# Antibody loops on the strand face of a ThiS family protein

The surface this antibody Fv covers is mostly beta strand, with exposed aromatic and aliphatic side chains bordered by charged residues and short loops. It belongs to a ThiS family protein from Thalassoglobus.

Target sequence: MPQIKVEFFGVPRLKAKVPFTHVEAGNVTEMLNALVREVPEFTQACVDEGQLSSECLLSINGVQFTRDVSTPLREGDEVLILSADVGG

Starting design: VH: DVQLVESGGGLVQPGGSLRLSCTVSGISISDYSMTWVRQAPGKGLEYIGYISSIDRTNYADSVKGRFTISKDTSKNTVYLQMNSLRAEDTAVYYCARKDYDSLGLDLWGQGTLVTVSS VL: DIQMTQSPSTLSASVGDRVTITCQSSQNIYSGSLLSWYQQKPGKAPKLLIYWASRLQSGVPSRFSGSGSGTEFTLTISSLQPDDFATYYCAGLDAGMRTTFGQGTKLEIK

Structure prediction before any mutation:
């Protein structure tokens, strides 16, 4: 079961109330489900039925921005979750 | 108040090494991405690298393999280890905080001068 | 890697003028918002002015504004003041959170 590092910015960071967390997940869908237990206020704000809100983005290992929840994850992958609008 | 203070700059010969420090007060460096930026005399700003809250590091191609960023959270200090220095590394070196809301470099130190010369 | 190109390299203007500085990226800045503007005066560290292309940093005068998306961005000073003499940099942020600066625009007050 891959262990994933998750770092939060913008609204995700405000809701998560921590700079980062760790979860075990083999893909982004599993990661978002695991985050329900670790950072429930983030998932309430940014995740609906296993889908990432259109106002949030992912970056996996710094390669590209994506919102594709089917993306596979590997041991030690680093996922950044950020918003396009951080609001005041 | 938040302060970032760089130190460790000076004159060094080509091929030499220096370690710069960025001592931070008023915030915890473990909460933010900390960035090094340099500026050669009369030139523009050049990104050097960062260390993130999850200890991810990233380096500009011009310094990759020669420079290493690290931190000591107990001293609230970020380091830039510079090896195999060249004349083109002569610059003022700044540390800066990347704000997690704006994603901009919203806090900067005053800079420390590194001169690489025979 | 993203490359950021500013124009003009040098701009001369009078107090009270409206000035515009342009920044172009070699790649689409995702969401159009991951662009910042910095002001730097001689001998001083840079200062963040604008983030997310158009958001004004706290404490920055409202005569500064930013706009643009995709590959083309502008910084505008609506009524130039003597304090605005400086060099201005745009900076883009990529998916790896790497910052890339433009080459700078020196604003000289006539």

All structures and binding effects here are computed predictions, so none should be taken as an experimental finding. Binder residues carry VH or VL, unprefixed residues belong to the target, and numbering is sequential along each chain. Each round starts from the best design so far and is compared with it; mutations carry forward only where stated.

## The first and second CDRs

Round 1. What happens when VL Y30F removes a hydroxyl from CDR-L1?

Result: Predicted affinity falls sharply. The tyrosine lies against L57 and F65, but the variant cannot be placed reliably on the target. Those contacts do not explain why the hydroxyl would matter.

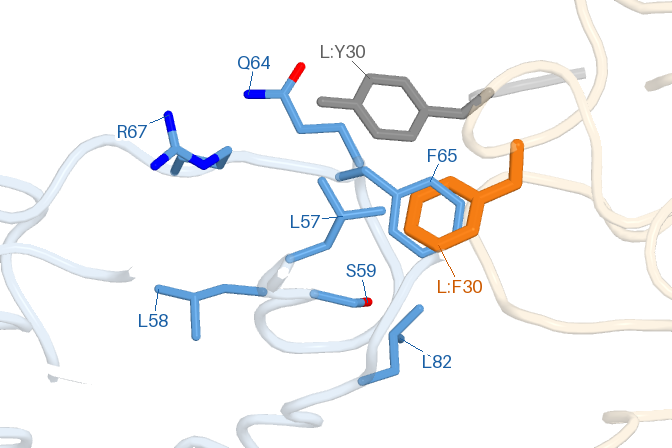
VL Y30F is laid onto the earlier pose near L57 and F65, with the old side chain gray, the new one orange and target residues blue. Only one of the repeated predictions is pictured each time, with dashes for its possible hydrogen bonds; some don't hold up in repeat predictions, and the text doesn't count them.

Round 2. How does the design fare with VH S30N in CDR-H1 and VH S53K in CDR-H2?

Result: It ranks far worse, and its position becomes uncertain. VH S30 only grazes P19, whereas VH S53 hydrogen-bonds to E7. Lysine complements that acid in charge but may be too long here.

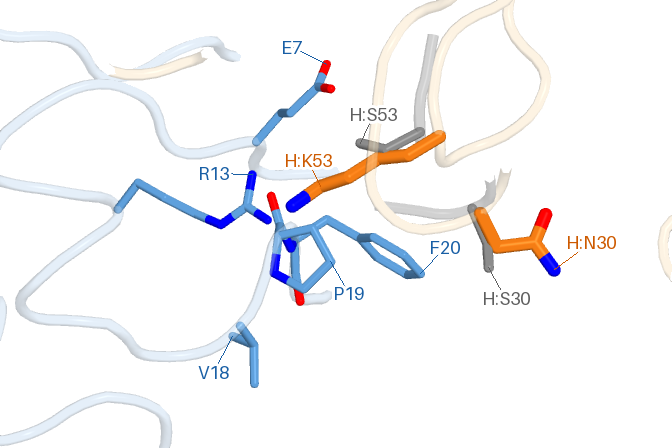
VH S53K and VH S30N are laid onto the earlier pose near E7 and P19.

Round 3. What does an acid in CDR-L1, VL S31D, do?

Result: Predicted affinity is about unchanged. The serine brushes A84; the aspartate meets D85 and hydrogen-bonds to its backbone. Repulsion between the acids may offset that gain.

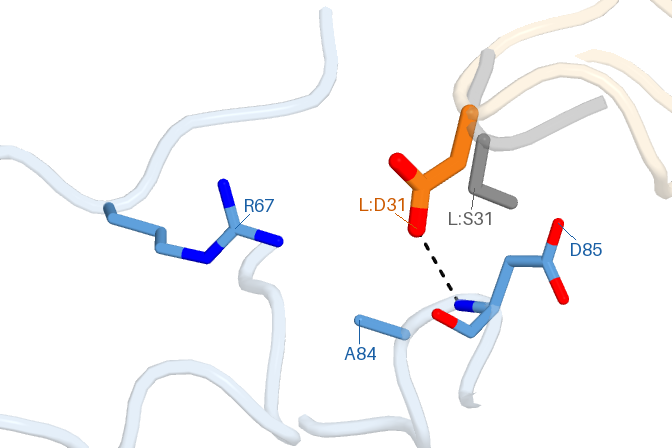
VL S31D is shown with R67, A84 and D85.

## Around E7, F9 and R13

Round 4. What follows from VH Y100H in CDR-H3 with VL R55K in CDR-L2?

Result: Predicted affinity is lower. Histidine keeps the tyrosine's backbone bond to G10 and adds a hydrogen bond to R13. Lysine, however, loses the arginine's salt bridge with D85, and several hydrogen bonds disappear elsewhere.

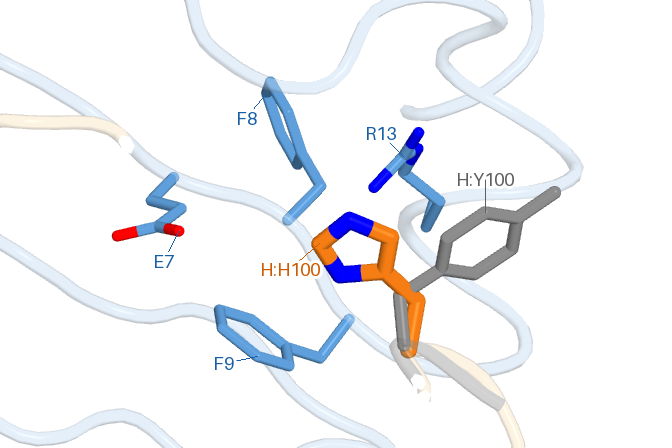
VH Y100H is shown with F9 and R13.

Round 5. What about VH R56S in CDR-H2 with VL M97Y in CDR-L3?

Result: The variant ranks far worse, with no dependable placement. Serine cannot reproduce the arginine's salt bridge with E78, and a rigid tyrosine may fit poorly where methionine nestles against F9 and L80. Either could be responsible.

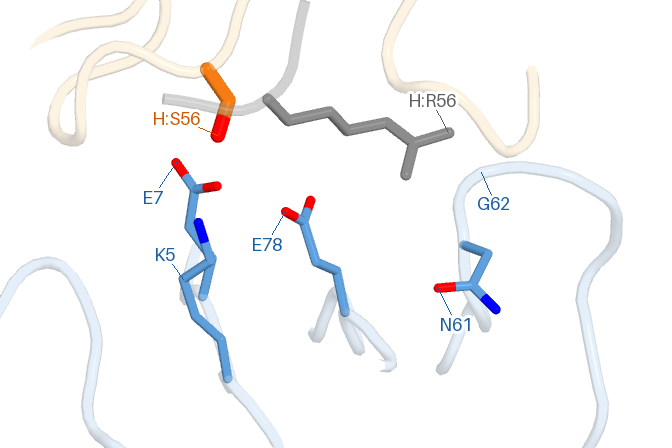
VH R56S is shown with E7, N61 and E78.

Round 6. How does VH I54M, an unbranched side chain in CDR-H2, compare?

Result: Predicted affinity rises, and the mutation is kept. Both residues touch K5, E7, F20 and E78, so flexible methionine may simply fit them more comfortably. VH R56 gains a salt bridge with E7, though two nearby hydrogen bonds go.

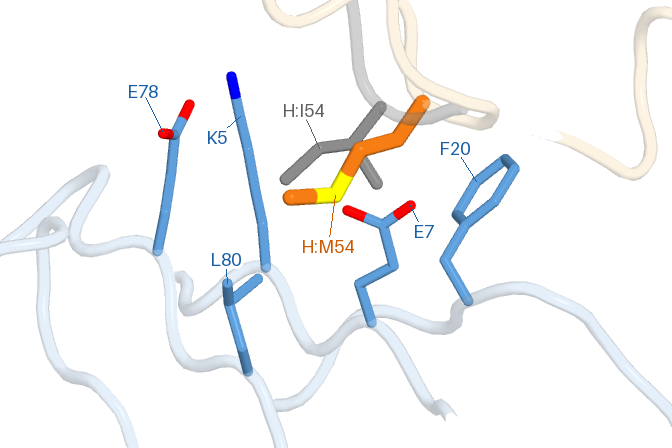
VH I54M is shown with K5, E7, F20 and E78.

Round 7. What comes of two aromatics, VH S33W in CDR-H1 and VH L103Y in CDR-H3?

Result: Predicted affinity is much higher, and both are kept. Where serine hardly reaches E7, tryptophan hydrogen-bonds to it and covers F9. Tyrosine extends the leucine's F9 contact to G10 and L82 and bonds to the S83 backbone. Together, the rings probably bury more hydrophobic surface while satisfying its polar edges.

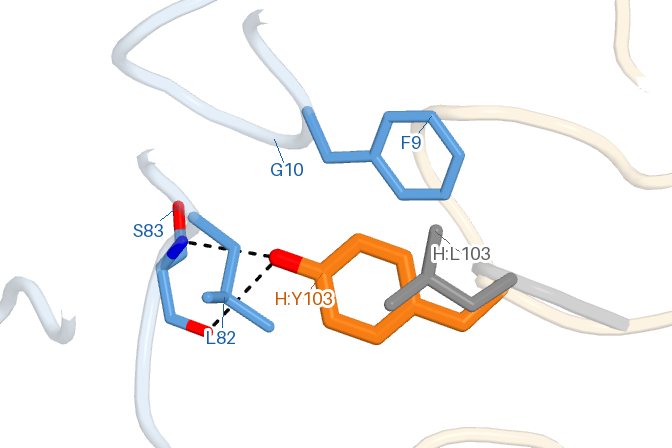
VH L103Y is shown with F9, G10, L82 and S83.

## From F65 across to F9

Round 8. Does moving a side-chain branch in CDR-L1, VL L34I, matter?

Result: The design ranks worse. Leucine rests on F65, while isoleucine makes no lasting target contact. A hydrogen bond from VL S31 to the D85 backbone also goes.

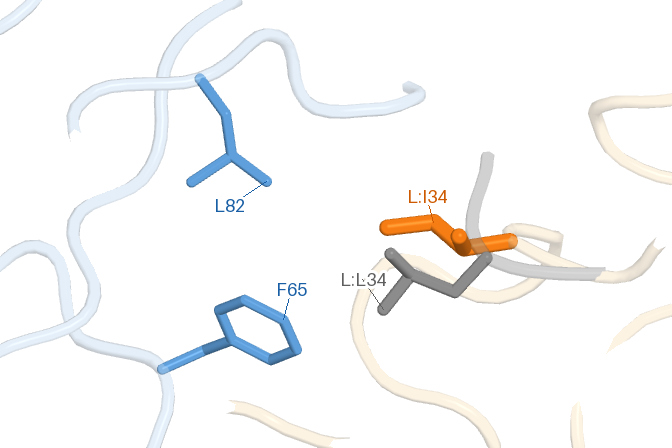
VL L34I is shown with F65 and L82.

Round 9. What is the effect of VH Y100N with VL G96L in CDR-L3?

Result: Predicted affinity falls steeply. Asparagine retains the G10 bond and R13 contact but leaves F9, which the tyrosine now touches. Leucine meets G62 without the glycine's backbone hydrogen bond, perhaps because the loop must change shape.

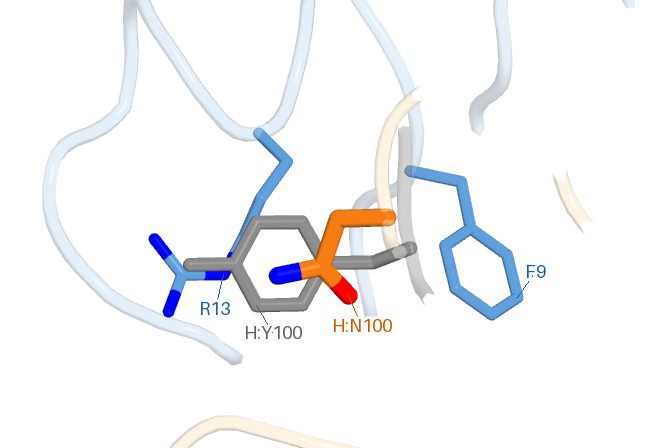
VH Y100N is shown with F9 and R13.

Round 10. How does VL L34I behave alongside VL D94S in CDR-L3?

Result: This pair ranks far worse. Isoleucine does reach F65 this time, and VL position 94 skims it as either residue, so the contacts leave the drop unexplained. Across both rounds, leucine's shape may better support its loop.

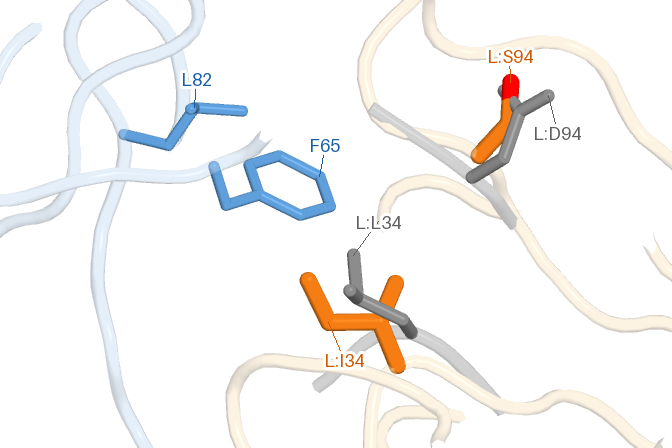
VL L34I and VL D94S are shown with F65 and L82.

Round 11. What do two amides, VH K98Q in CDR-H3 and VL G32N in CDR-L1, bring?

Result: Predicted affinity is higher, and both carry forward. Glutamine keeps the lysine's F9 contact, possibly sparing the cost of a charge beside that ring. Asparagine settles against D85, which glycine scarcely reaches. Elsewhere, VH W33 gains L80, VH S52 bonds to E7, and VH M54 trades E78 for H22.

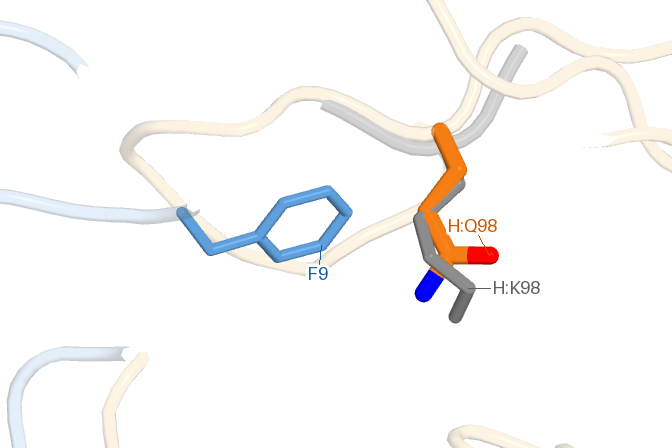
VH K98Q is shown with F9.

## CDR-L3 and the R13 edge

Round 12. Where do VH S53L and VL A95G, in CDR-L3, take the design?

Result: Predicted affinity is far lower. Leucine touches E7 but cannot replace the serine's side-chain hydrogen bond. Glycine keeps the backbone bond to S59 yet loses the alanine's contacts with G62, Q64 and F65, suggesting that even a methyl group fills useful space.

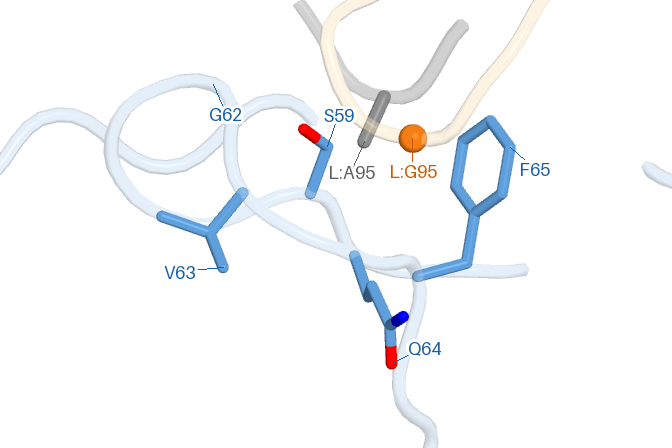
VL A95G is shown with S59, G62, Q64 and F65.

Round 13. What happens with VH Y100D and, in CDR-L1, VL S33W?

Result: The ranking is far worse. Aspartate forms a salt bridge with R13 but gives up F9 and the G10 backbone bond. Tryptophan leans on L82, S83 and A84, where serine makes only glancing contacts, while CDR-H2 loses bonds to E7 and E78.

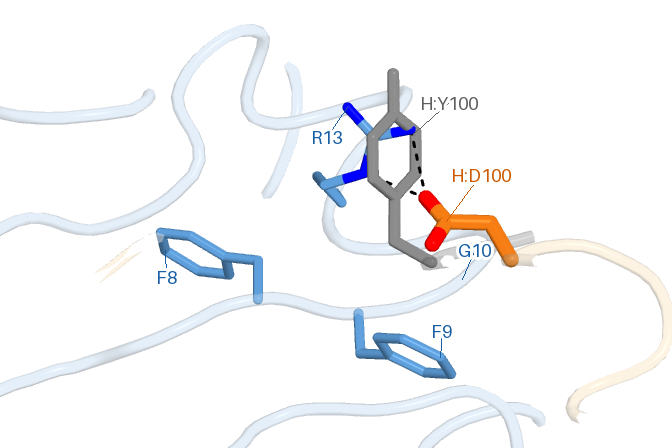
VH Y100D is shown with F9, G10 and R13.

Round 14. How do VH Y100L and VL Y30F fare together?

Result: Predicted affinity falls. Both retain their predecessors' contacts, and the complex can be placed, unlike in round 1. The losses appear elsewhere: VH D31 to R13, VH S53 to E7, and VH M54 to H22.

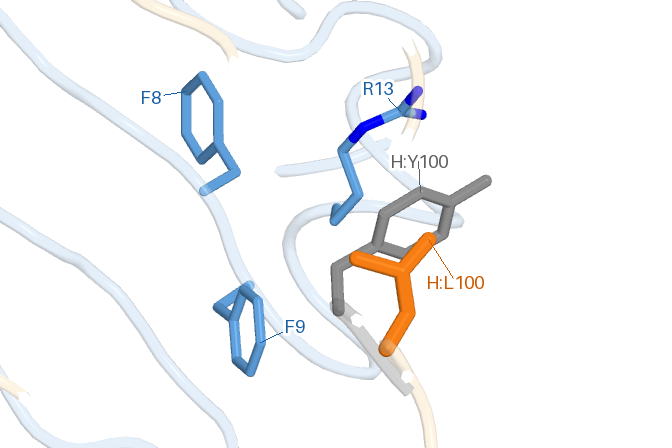
VH Y100L is shown with F8, F9 and R13.

## The VH loops along E7 to R13

Round 15. What follows from VH D31G in CDR-H1 with VH S52V in CDR-H2?

Result: The design ranks far worse, and the model cannot settle on a placement. Valine lacks the hydroxyl that bonds to E7. Glycine could still make the aspartate's backbone bond to R13, but may loosen the loop.

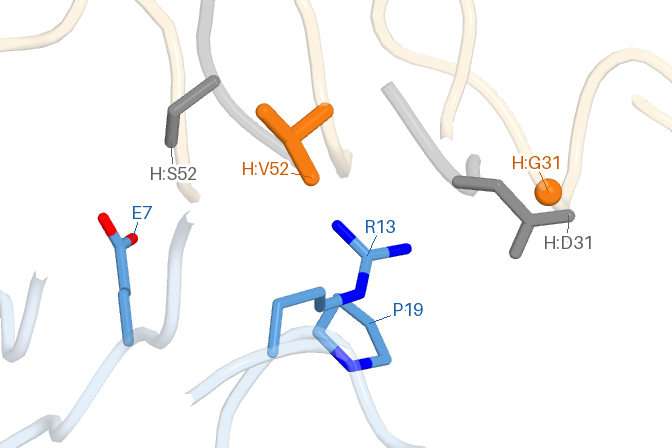
VH S52V and VH D31G are shown with E7, R13 and P19.

Round 16. And if VH D31A accompanies VH Y100L?

Result: Predicted affinity is lower. Alanine preserves the backbone bond to R13, and leucine keeps F9, G10 and R13, though VH M54 loses H22. Such small contact changes explain little; leucine may cover the site less fully than a ring.

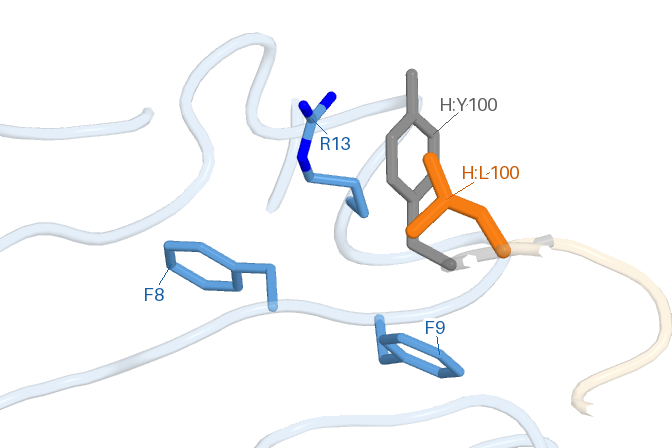
VH Y100L is shown with F8, F9 and R13.

Round 17. What do VH M54I and VH Y103L, both starting residues, do in this setting?

Result: Predicted affinity falls a long way. Isoleucine loses H22 and a backbone bond to E7. Leucine retains F9 but lets go of G10, L82 and S83. This agrees with rounds 6 and 7, without separating the two contributions.

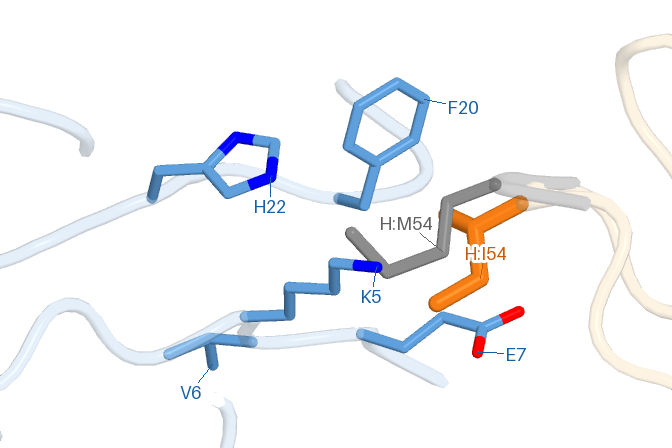
VH M54I is shown with K5, E7, F20 and H22.

Round 18. What is the outcome of VH Y100E with VL M97G?

Result: It ranks far worse. Glutamate touches F9 and forms a salt bridge with R13, but loses the G10 backbone bond. Glycine abandons the methionine's contacts with F9 and L80, probably leaving a gap, and neighboring VL G96 loses its bond to G62.

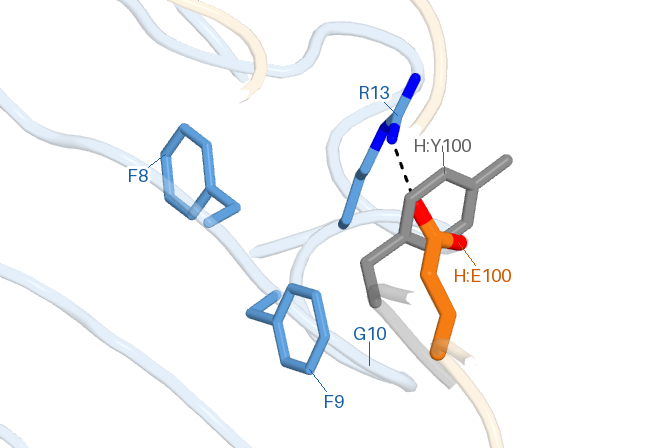
VH Y100E is shown with F9, G10 and R13.

## What this surface asks of a binder

The overall best design comes from round 11 and carries VH S33W, VH I54M, VH K98Q, VH L103Y and VL G32N. Its predicted affinity is far higher than the starting design's, and its interface is modelled with confidence.

Final design: VH: DVQLVESGGGLVQPGGSLRLSCTVSGISISDYWMTWVRQAPGKGLEYIGYISSMDRTNYADSVKGRFTISKDTSKNTVYLQMNSLRAEDTAVYYCARQDYDSYGLDLWGQGTLVTVSS VL: DIQMTQSPSTLSASVGDRVTITCQSSQNIYSNSLLSWYQQKPGKAPKLLIYWASRLQSGVPSRFSGSGSGTEFTLTISSLQPDDFATYYCAGLDAGMRTTFGQGTKLEIK

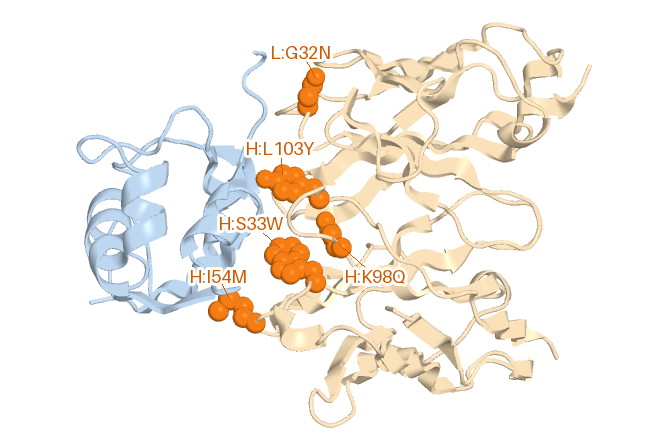
The whole final complex is shown with the target pale blue, the binder pale orange and side chains that differ from the start as orange spheres.

The predictions favor enclosing F9 and neighboring L80 and L82 with large side chains: aromatics at VH 33, 100 and 103 and methionine at VL 97, with neutral glutamine at VH 98. Around E7 and E78, they favor small hydroxyls at VH 52 and 53, flexible methionine at VH 54 and arginine at VH 56. The F65 side suits VL Y30 and VL L34, with small VL A95 and VL G96 making backbone bonds to S59 and G62. Neutral VL N32 sits against D85.

The predictions argue against replacing the CDR-H2 serines, swapping VL L34 for isoleucine, or exchanging VH Y100 for an acid to pair with R13. Most of these preferences come from paired mutations, so they are firmer for the combinations than for any one residue.